# A nanobody at the surface of IsdG

The target was IsdG, a heme-degrading monooxygenase from Bacillota, and the binder was a 113-residue nanobody.

Target sequence: MFIETKKFTVKKGYAENIINKFSRPRNEDDTNERKKPQGLIDVTIMQKLRKEEHEEVIVMFRWESQEDHKNFKLSDAHKEGHKNKGEKPDFIINVSVDMYDVKHINM

Starting design: QVQLQESGGGLVQPGGSLRLSCAASGTDVGENGMGWYRQAPGKERELVASITAYGMIDYAESVEGRFTISRDNVKNTLYLQMNSLKPEDTAMYYCRDEFYISWGQGTQVTVSS

In silico complex, binder last:
Amino acid sequence: MFIETKKFTVKKGYAENIINKFSRPRNEDDTNERKKPQGLIDVTIMQKLRKEEHEEVIVMFRWESQEDHKNFKLSDAHKEGHKNKGEKPDFIINVSVDMYDVKHINM
Amino acid sequence: QVQLQESGGGLVQPGGSLRLSCAASGTDVGENGMGWYRQAPGKERELVASITAYGMIDYAESVEGRFTISRDNVKNTLYLQMNSLKPEDTAMYYCRDEFYISWGQGTQVTVSS
Repeated sequence: MFIETKKFTVKKGYAENIINKFSRPRNEDDTNERKKPQGLIDVTIMQKLRKEEHEEVIVMFRWESQEDHKNFKLSDAHKEGHKNKGEKPDFIINVSVDMYDVKHINM
Repeated sequence: QVQLQESGGGLVQPGGSLRLSCAASGTDVGENGMGWYRQAPGKERELVASITAYGMIDYAESVEGRFTISRDNVKNTLYLQMNSLKPEDTAMYYCRDEFYISWGQGTQVTVSS
């Protein structure tokens, strides 16, 4: 199991924009299966509770394997046409990416 | 500022097909969550299809197997391919940017014999 985290530091009042970016809308009564990248288990979106000058949101991607994450990244890299379409919004101060190999889960 | 322009609606017979387009500016359809919604007369607006920034796709049960959401990152355009159209699919169709919570003006789809 492999975890990638994206930590967004944003100007006050803009955490909701990050939350919305990674959230997915769904009708309440729908039970049909979702289409997702191969090996993606789930995505957890968390906002830091401590009040500070800036707001912080972590998006945690949980993968079955590092290879599944690598295959996703290679597929995503072919989206080169977006590199110059727009600049990062001014309210995003920083984005930090970390990766983790899951060693143990106590259930 | 986000601007979304839907096109491709029209009148079609049951069993027919249409392809809707949503041309976007001020947002990146490849980086942001995007969705198609519809509103029939006298009903609330409902989700039809969505795609997240990381490629997770959801369909309303009523359209699964018939509709396909996609995007062209070079043209910055969201698509909805609608096949096997039914009279119940008659509605105004809207695209939405989930990052900025912005709507297009809509395109009418009418399925009638």

All structures and binding changes were computed from predicted interfaces, not measured. Numbering runs sequentially along each chain, without an antibody scheme, and residues belong to the binder unless assigned to the target.

In the starting design, CDR2 lay along a long target loop. Asp58 formed salt bridges with target Arg24 and Arg26, while Tyr54 reached a hydrophobic patch of target Phe22, Leu40, Val43 and Phe61. In CDR3, Phe99 sat among target Asn17, Lys21, Pro89 and Phe91. Glu31 of CDR1 paired with target Lys21, and the framework residues Glu61 and Glu64 hydrogen-bonded along target Asp30 to Asn32.

## 1. p.Asn32Gln/p.Phe99Asp

In the model, p.Asn32Gln/p.Phe99Asp seemed highly unfavorable to binding when placed in the starting design. Binder Asn32 had only grazed target Lys21, whereas Phe99 had rested against target Pro89 and Phe91. The mutant could not be placed reliably, plausibly because a carboxylate is costly to bury beside nonpolar rings.

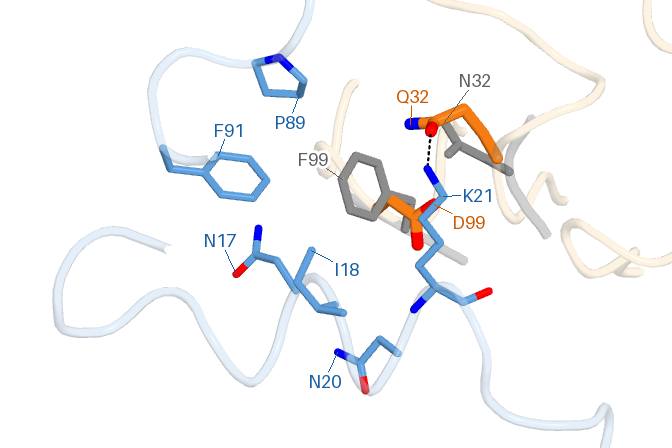
The p.Asn32Gln/p.Phe99Asp sites, with old side chains gray, new ones orange, and target residues including Asn17, Lys21 and Phe91 blue. The close-ups each come from a single predicted structure, whose polar contacts are dashed; the text goes by what most predictions agree on, which may be fewer bonds.

## 2. p.Gly30Tyr/p.Gly33Glu

With p.Gly30Tyr/p.Gly33Glu made, the nanobody was predicted to bind far worse. Gly30 had made no lasting contact, and Gly33 had just reached target Lys21. No dependable complex emerged. Replacing the glycines may have crowded the interface or restricted the CDR1 backbone.

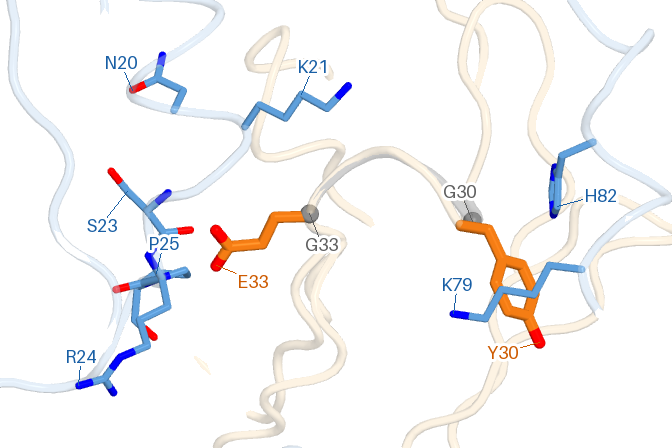
The p.Gly30Tyr/p.Gly33Glu mutant laid onto the earlier pose, near target Lys21, Pro25 and His82.

## 3. p.Ala53Val/p.Phe99Glu

The p.Ala53Val/p.Phe99Glu mutant probably bound far less strongly, according to the model. Ala53 had brushed target Lys21, and the mutant's orientation was uncertain. An acid again replaced the ring beside target Phe91, suggesting the same mismatch, although valine's bulk could have contributed.

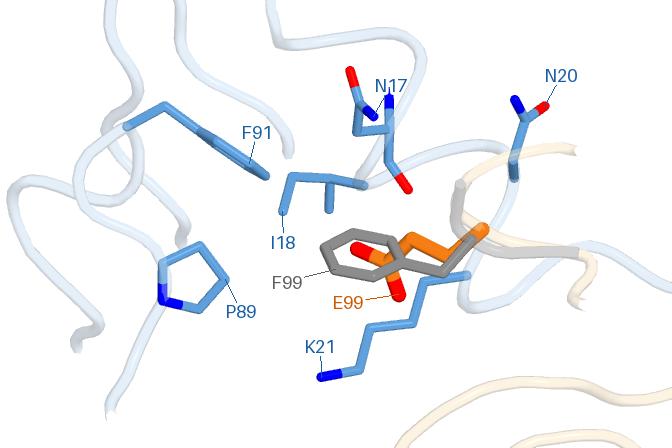
The p.Phe99Glu mutation laid onto the earlier pose, beside target Asn17, Pro89 and Phe91.

## 4. p.Asn32Asp/p.Phe99Trp

As computed, p.Asn32Asp/p.Phe99Trp likely disfavored complex formation severely. Aspartate could in principle have attracted target Lys21, but no credible arrangement was found. Tryptophan preserved aromatic character, yet may have been too large for the space that phenylalanine had filled.

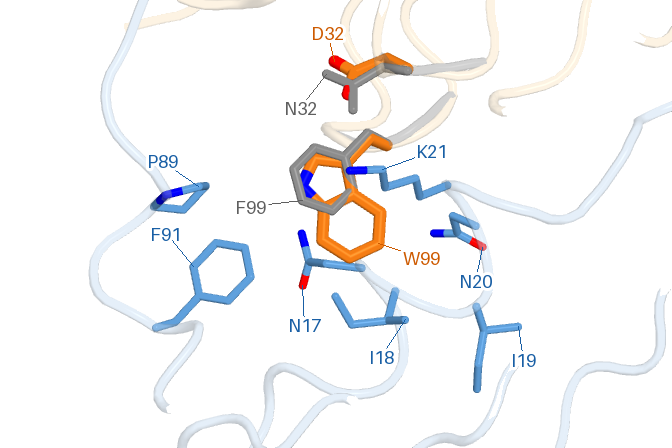
The p.Asn32Asp/p.Phe99Trp mutant laid onto the earlier pose, with target Lys21, Pro89 and Phe91.

## 5. p.Asn32Glu/p.Asp58Gln

Placed in the running best, p.Asn32Glu/p.Asp58Gln appeared very unfavorable to predicted binding. The mutant had no well-defined position. Neutral glutamine could not reproduce the salt bridges from Asp58 to target Arg24 and Arg26, a plausible cost that could not be separated from the mutation near target Lys21.

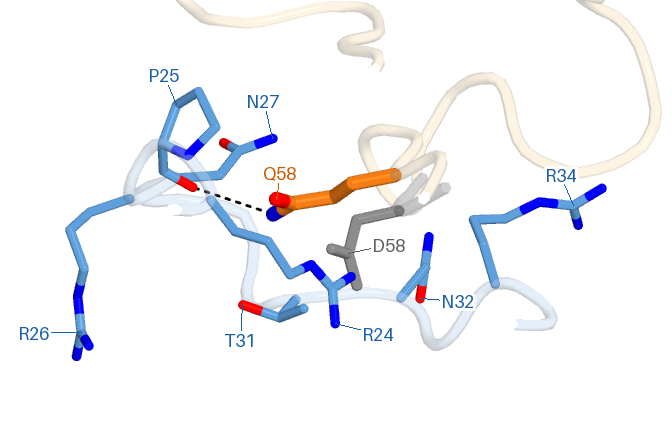
The p.Asp58Gln site with target Arg24, Arg26 and Arg34.

## 6. p.Thr52Gly/p.Phe99Trp

Once p.Thr52Gly/p.Phe99Trp was made, the binder was expected to bind much worse. Glycine removed the side chain that had leaned on target Arg24, and tryptophan again enlarged position 99. Either could have been responsible, and the geometry was too uncertain to distinguish them.

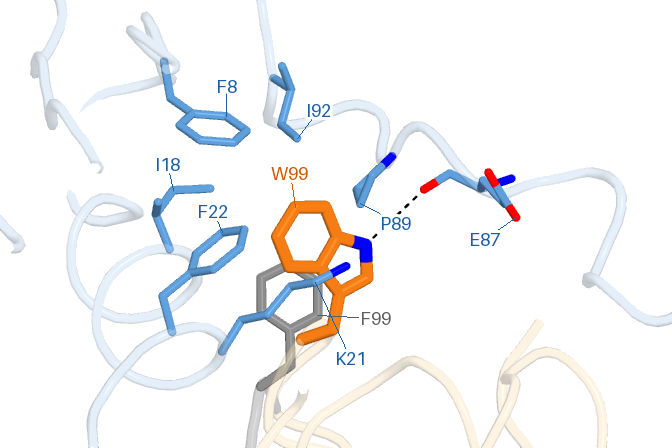
The p.Phe99Trp site with target Ile18, Lys21, Phe22 and Pro89.

## 7. p.Glu98Lys/p.Phe99Leu

The p.Glu98Lys/p.Phe99Leu mutant probably bound about as strongly in the model, and the starting design remained the running best. Leu99 lost target Pro89 but kept the backbone hydrogen bond to target Asn17 and the contacts with target Lys21 and Phe91, so aromaticity seemed dispensable. Lys98 left target Pro25 for target Asn20 and the backbone of target Ser23. New contacts from Ala53 and Asp58 may have offset hydrogen bonds lost by Leu47 and Ser50.

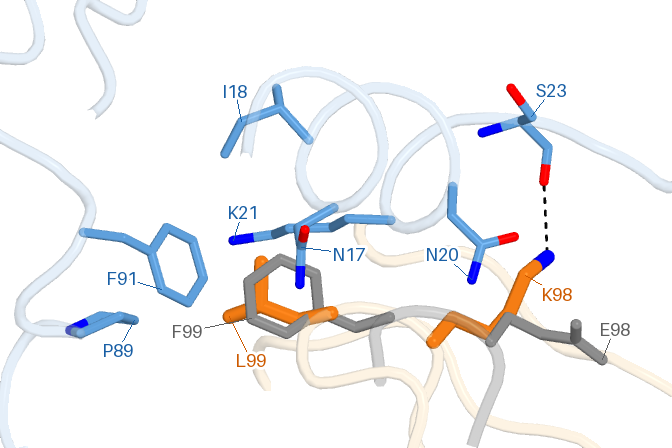
The p.Glu98Lys/p.Phe99Leu sites with target Asn17, Asn20, Ser23 and Phe91.

## 8. p.Asp28Gln/p.Tyr54Ile

The pair p.Asp28Gln/p.Tyr54Ile was predicted to favor complex formation greatly, and this mutant became the running best. Ile54 gave up tyrosine's hydrogen bond to the backbone of target Phe22, along with its contacts to target Leu40 and Val43. It nestled instead among target Phe22, Phe61 and Phe72, an aromatic cluster that may have preferred a compact, wholly nonpolar partner.

Gln28 exchanged a hydrogen bond with target His82 for a faint contact with target Asn84, and Glu31 lost its salt bridge. The gain could not be assigned to either mutation alone.

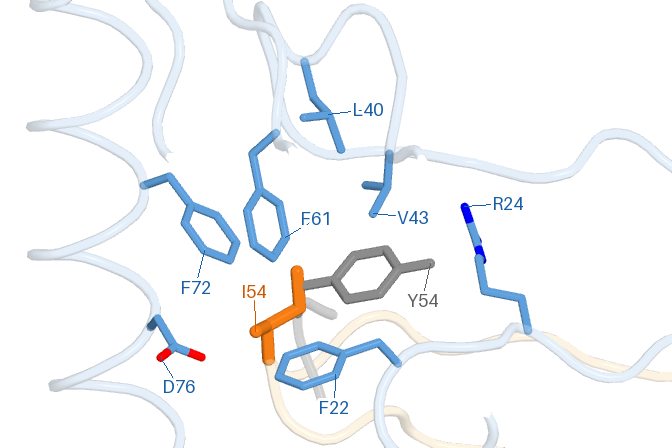
The p.Tyr54Ile site with target Phe22, Phe61 and Phe72.

## 9. p.Ser50Thr/p.Phe99Tyr

In the new running best, p.Ser50Thr/p.Phe99Tyr seemed strongly unfavorable to modelled binding. Each mutation was small, yet no trustworthy complex resulted. Threonine added a methyl group where Ser50 had met target Pro25, and tyrosine added a hydroxyl to the ring beside target Pro89 and Phe91. Either site may have lacked room.

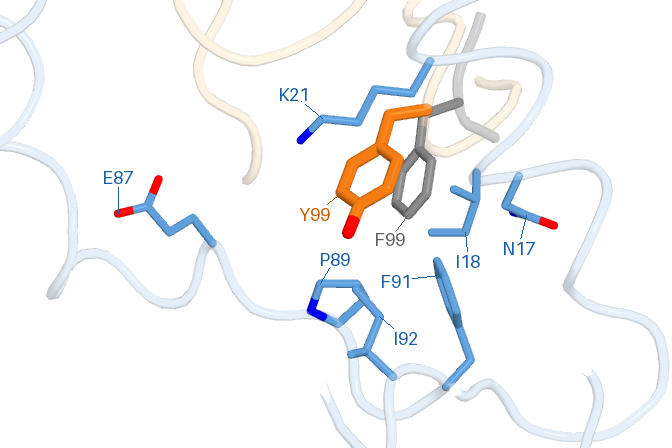
The p.Phe99Tyr site with target Lys21, Pro89 and Phe91.

## 10. p.Tyr59Gln/p.Ile101Phe

With p.Tyr59Gln/p.Ile101Phe introduced, the nanobody was predicted to bind far worse. Gln59 retained the backbone hydrogen bond to target Asn32, while Phe101 extended isoleucine's contact with target Glu16 to target Asn17 and Asn20. A large ring may have suited this polar helix poorly. Elsewhere, despite some new CDR2 contacts, Glu64 lost its hydrogen bond to target Asn32.

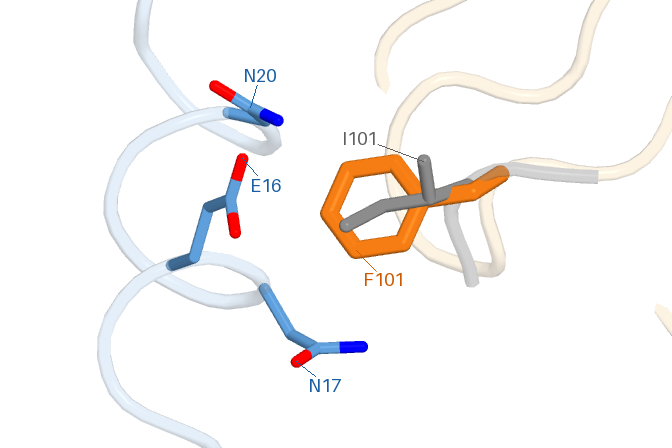
The p.Ile101Phe site with target Glu16, Asn17 and Asn20.

## 11. p.Glu98Tyr/p.Phe99Leu

The p.Glu98Tyr/p.Phe99Leu mutant probably bound more strongly, as modelled, and became the running best. Glu98 had only skimmed target Asn20 and Pro25, whereas Tyr98 lay against both. Leu99 again kept phenylalanine's partners except target Pro89. Aromatic rings often associate well with proline, which pointed to tyrosine, but the earlier leucine mutant had a different background and offered no clean comparison.

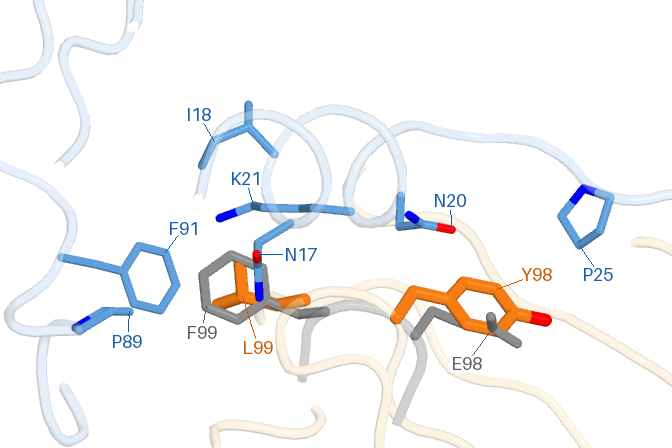
The p.Glu98Tyr/p.Phe99Leu sites with target Asn20, Pro25 and Phe91.

## 12. p.Thr52Glu/p.Gly55Trp

By computation, p.Thr52Glu/p.Gly55Trp likely disfavored complex formation heavily. Thr52 had touched target Arg24, while Gly55 had no regular partner. Although glutamate offered a complementary charge, the mutant found no convincing fit. The added bulk may have distorted the CDR2 turn carrying Ile54.

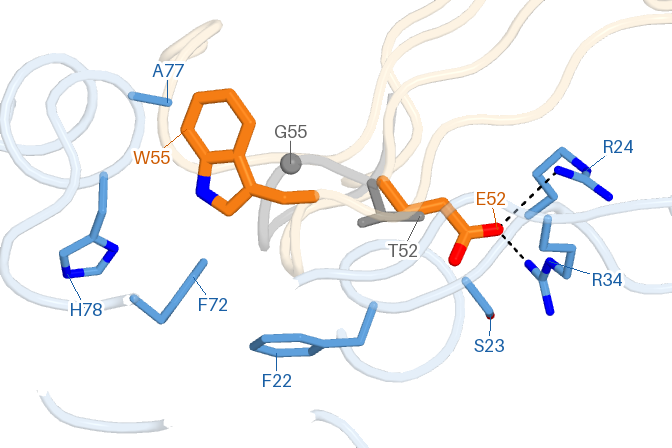
The p.Thr52Glu/p.Gly55Trp sites with target Phe22, Arg24, Arg34 and Phe72.

## 13. p.Tyr59Pro/p.Ile101Leu

Added to the running best, p.Tyr59Pro/p.Ile101Leu seemed favorable to predicted binding, and both mutations were carried forward. Pro59 kept the backbone hydrogen bond to target Asn32, presumably through its carbonyl. Leu101 met only target Asn20, where isoleucine had also reached target Glu16 and Asn17.

Meanwhile, binder Glu31, Asn32 and Gly33 gained hydrogen bonds to target Lys21, and Tyr98 drew away from target Asn20. The benefit may therefore have been indirect, arising from a better seating of CDR1.

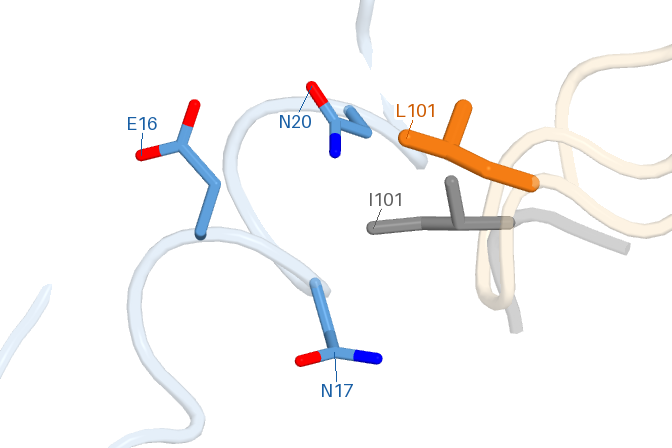
The p.Ile101Leu site with target Glu16, Asn17 and Asn20.

## 14. p.Tyr98Met/p.Leu101Gly

When p.Tyr98Met/p.Leu101Gly was made, the binder was expected to bind worse. Met98 made only glancing contacts in place of tyrosine's hold on target Pro25, and Gly101 no longer reached target Asn20. Binder Asn32 and Gly33 also lost their hydrogen bonds to target Lys21, suggesting that CDR3 had helped to position CDR1.

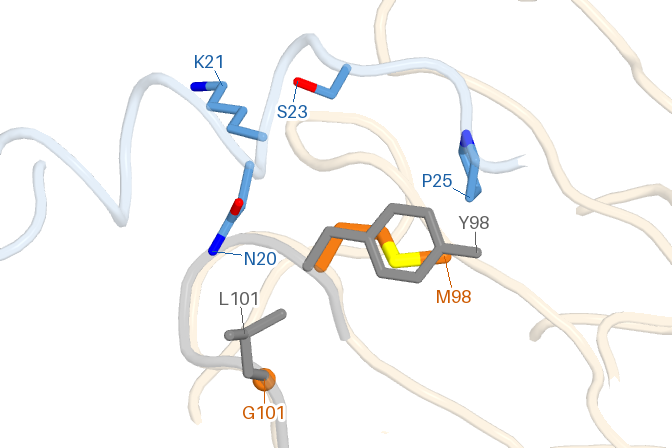
The p.Tyr98Met/p.Leu101Gly sites with target Asn20, Lys21 and Pro25.

## 15. p.Gly33Met/p.Tyr100Ile

The p.Gly33Met/p.Tyr100Ile mutant probably bound far less strongly, by prediction. Met33 spread over target Ser23, Arg24 and Pro25 but lacked glycine's main-chain hydrogen bond to target Lys21. Ile100 kept target Phe91 and added target Pro89. As with the earlier glutamate, a side chain at position 33 may have prevented the backbones from approaching closely.

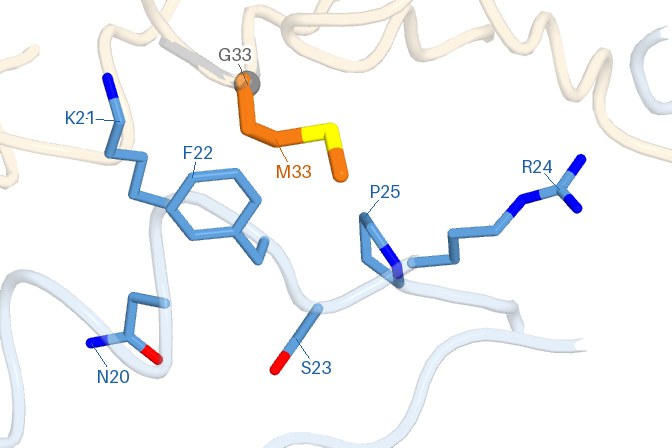
The p.Gly33Met site with target Lys21, Ser23, Arg24 and Pro25.

## 16. p.Ile57Asp/p.Tyr100His

In the model, p.Ile57Asp/p.Tyr100His likely disfavored complex formation sharply. Position 57 traded a marginal contact with target Arg24 for one with target Lys35, and His100 met target Pro89 instead of Phe91. The whole binder shifted, separating Ile54 from target Phe72 and Ser50 from target Pro25. Greater polarity at either mutated site may have unsettled it, although the contacts did not establish why.

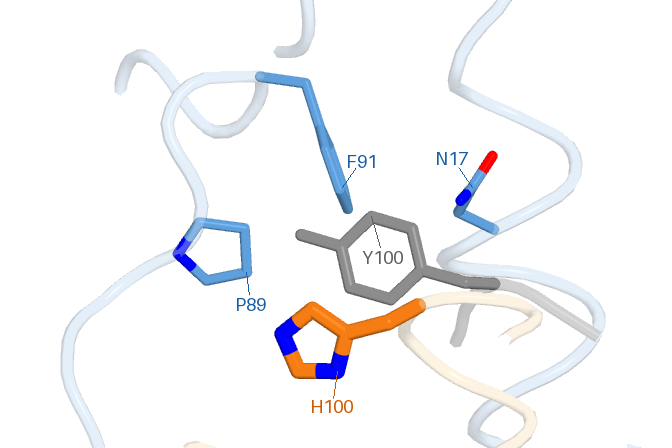
The p.Tyr100His site with target Asn17, Pro89 and Phe91.

## The resulting design

The best design overall was mutant 13, carrying p.Asp28Gln/p.Tyr54Ile/p.Tyr59Pro/p.Glu98Tyr/p.Phe99Leu/p.Ile101Leu. It was predicted to bind far better than the starting design, with a confidently modelled interface.

Final sequence: QVQLQESGGGLVQPGGSLRLSCAASGTQVGENGMGWYRQAPGKERELVASITAIGMIDPAESVEGRFTISRDNVKNTLYLQMNSLKPEDTAMYYCRDYLYLSWGQGTQVTVSS

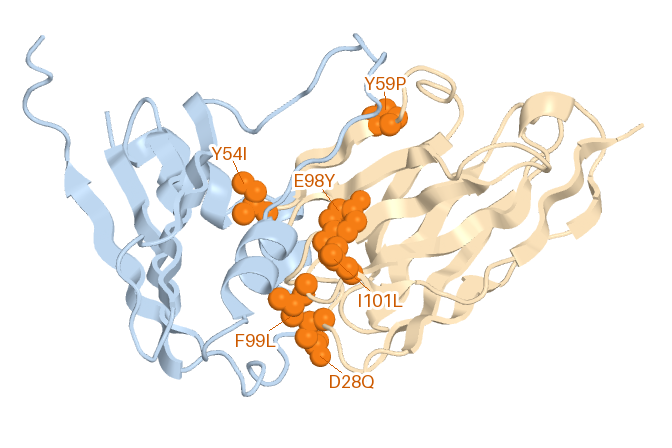
The final complex, with the target pale blue, the binder pale orange and side chains differing from the start as orange spheres.

## What IsdG asked of a binder

The predictions favored medium-sized aliphatic side chains at the hydrophobic sites: Ile54 against target Phe61 and Phe72, and Leu99 beside target Lys21 and Phe91, where phenylalanine also served. They favored tyrosines at 98 and 100, against target Pro25 and Phe91 respectively, and Leu101 beside target Asn20. Polar recognition rested on Asp58 paired with target Arg24 and Arg34, on CDR1 residues 31 to 33 bonded to target Lys21, and on Glu61 and Glu64 along the target loop. Gln28 and Pro59 accompanied gains, but because mutations came in pairs, every single-site preference remained an inference.

The predictions argued against acids or larger rings at 99, phenylalanine or glycine at 101, and side chains in place of Gly33 or Gly55. Mutants that replaced binder Asn32, Thr52, Asp58 or Tyr100 also fared poorly. The favored binder filled the nonpolar sites without excess bulk, kept an acid beside the target's arginines, and left CDR1 room to meet the target backbone.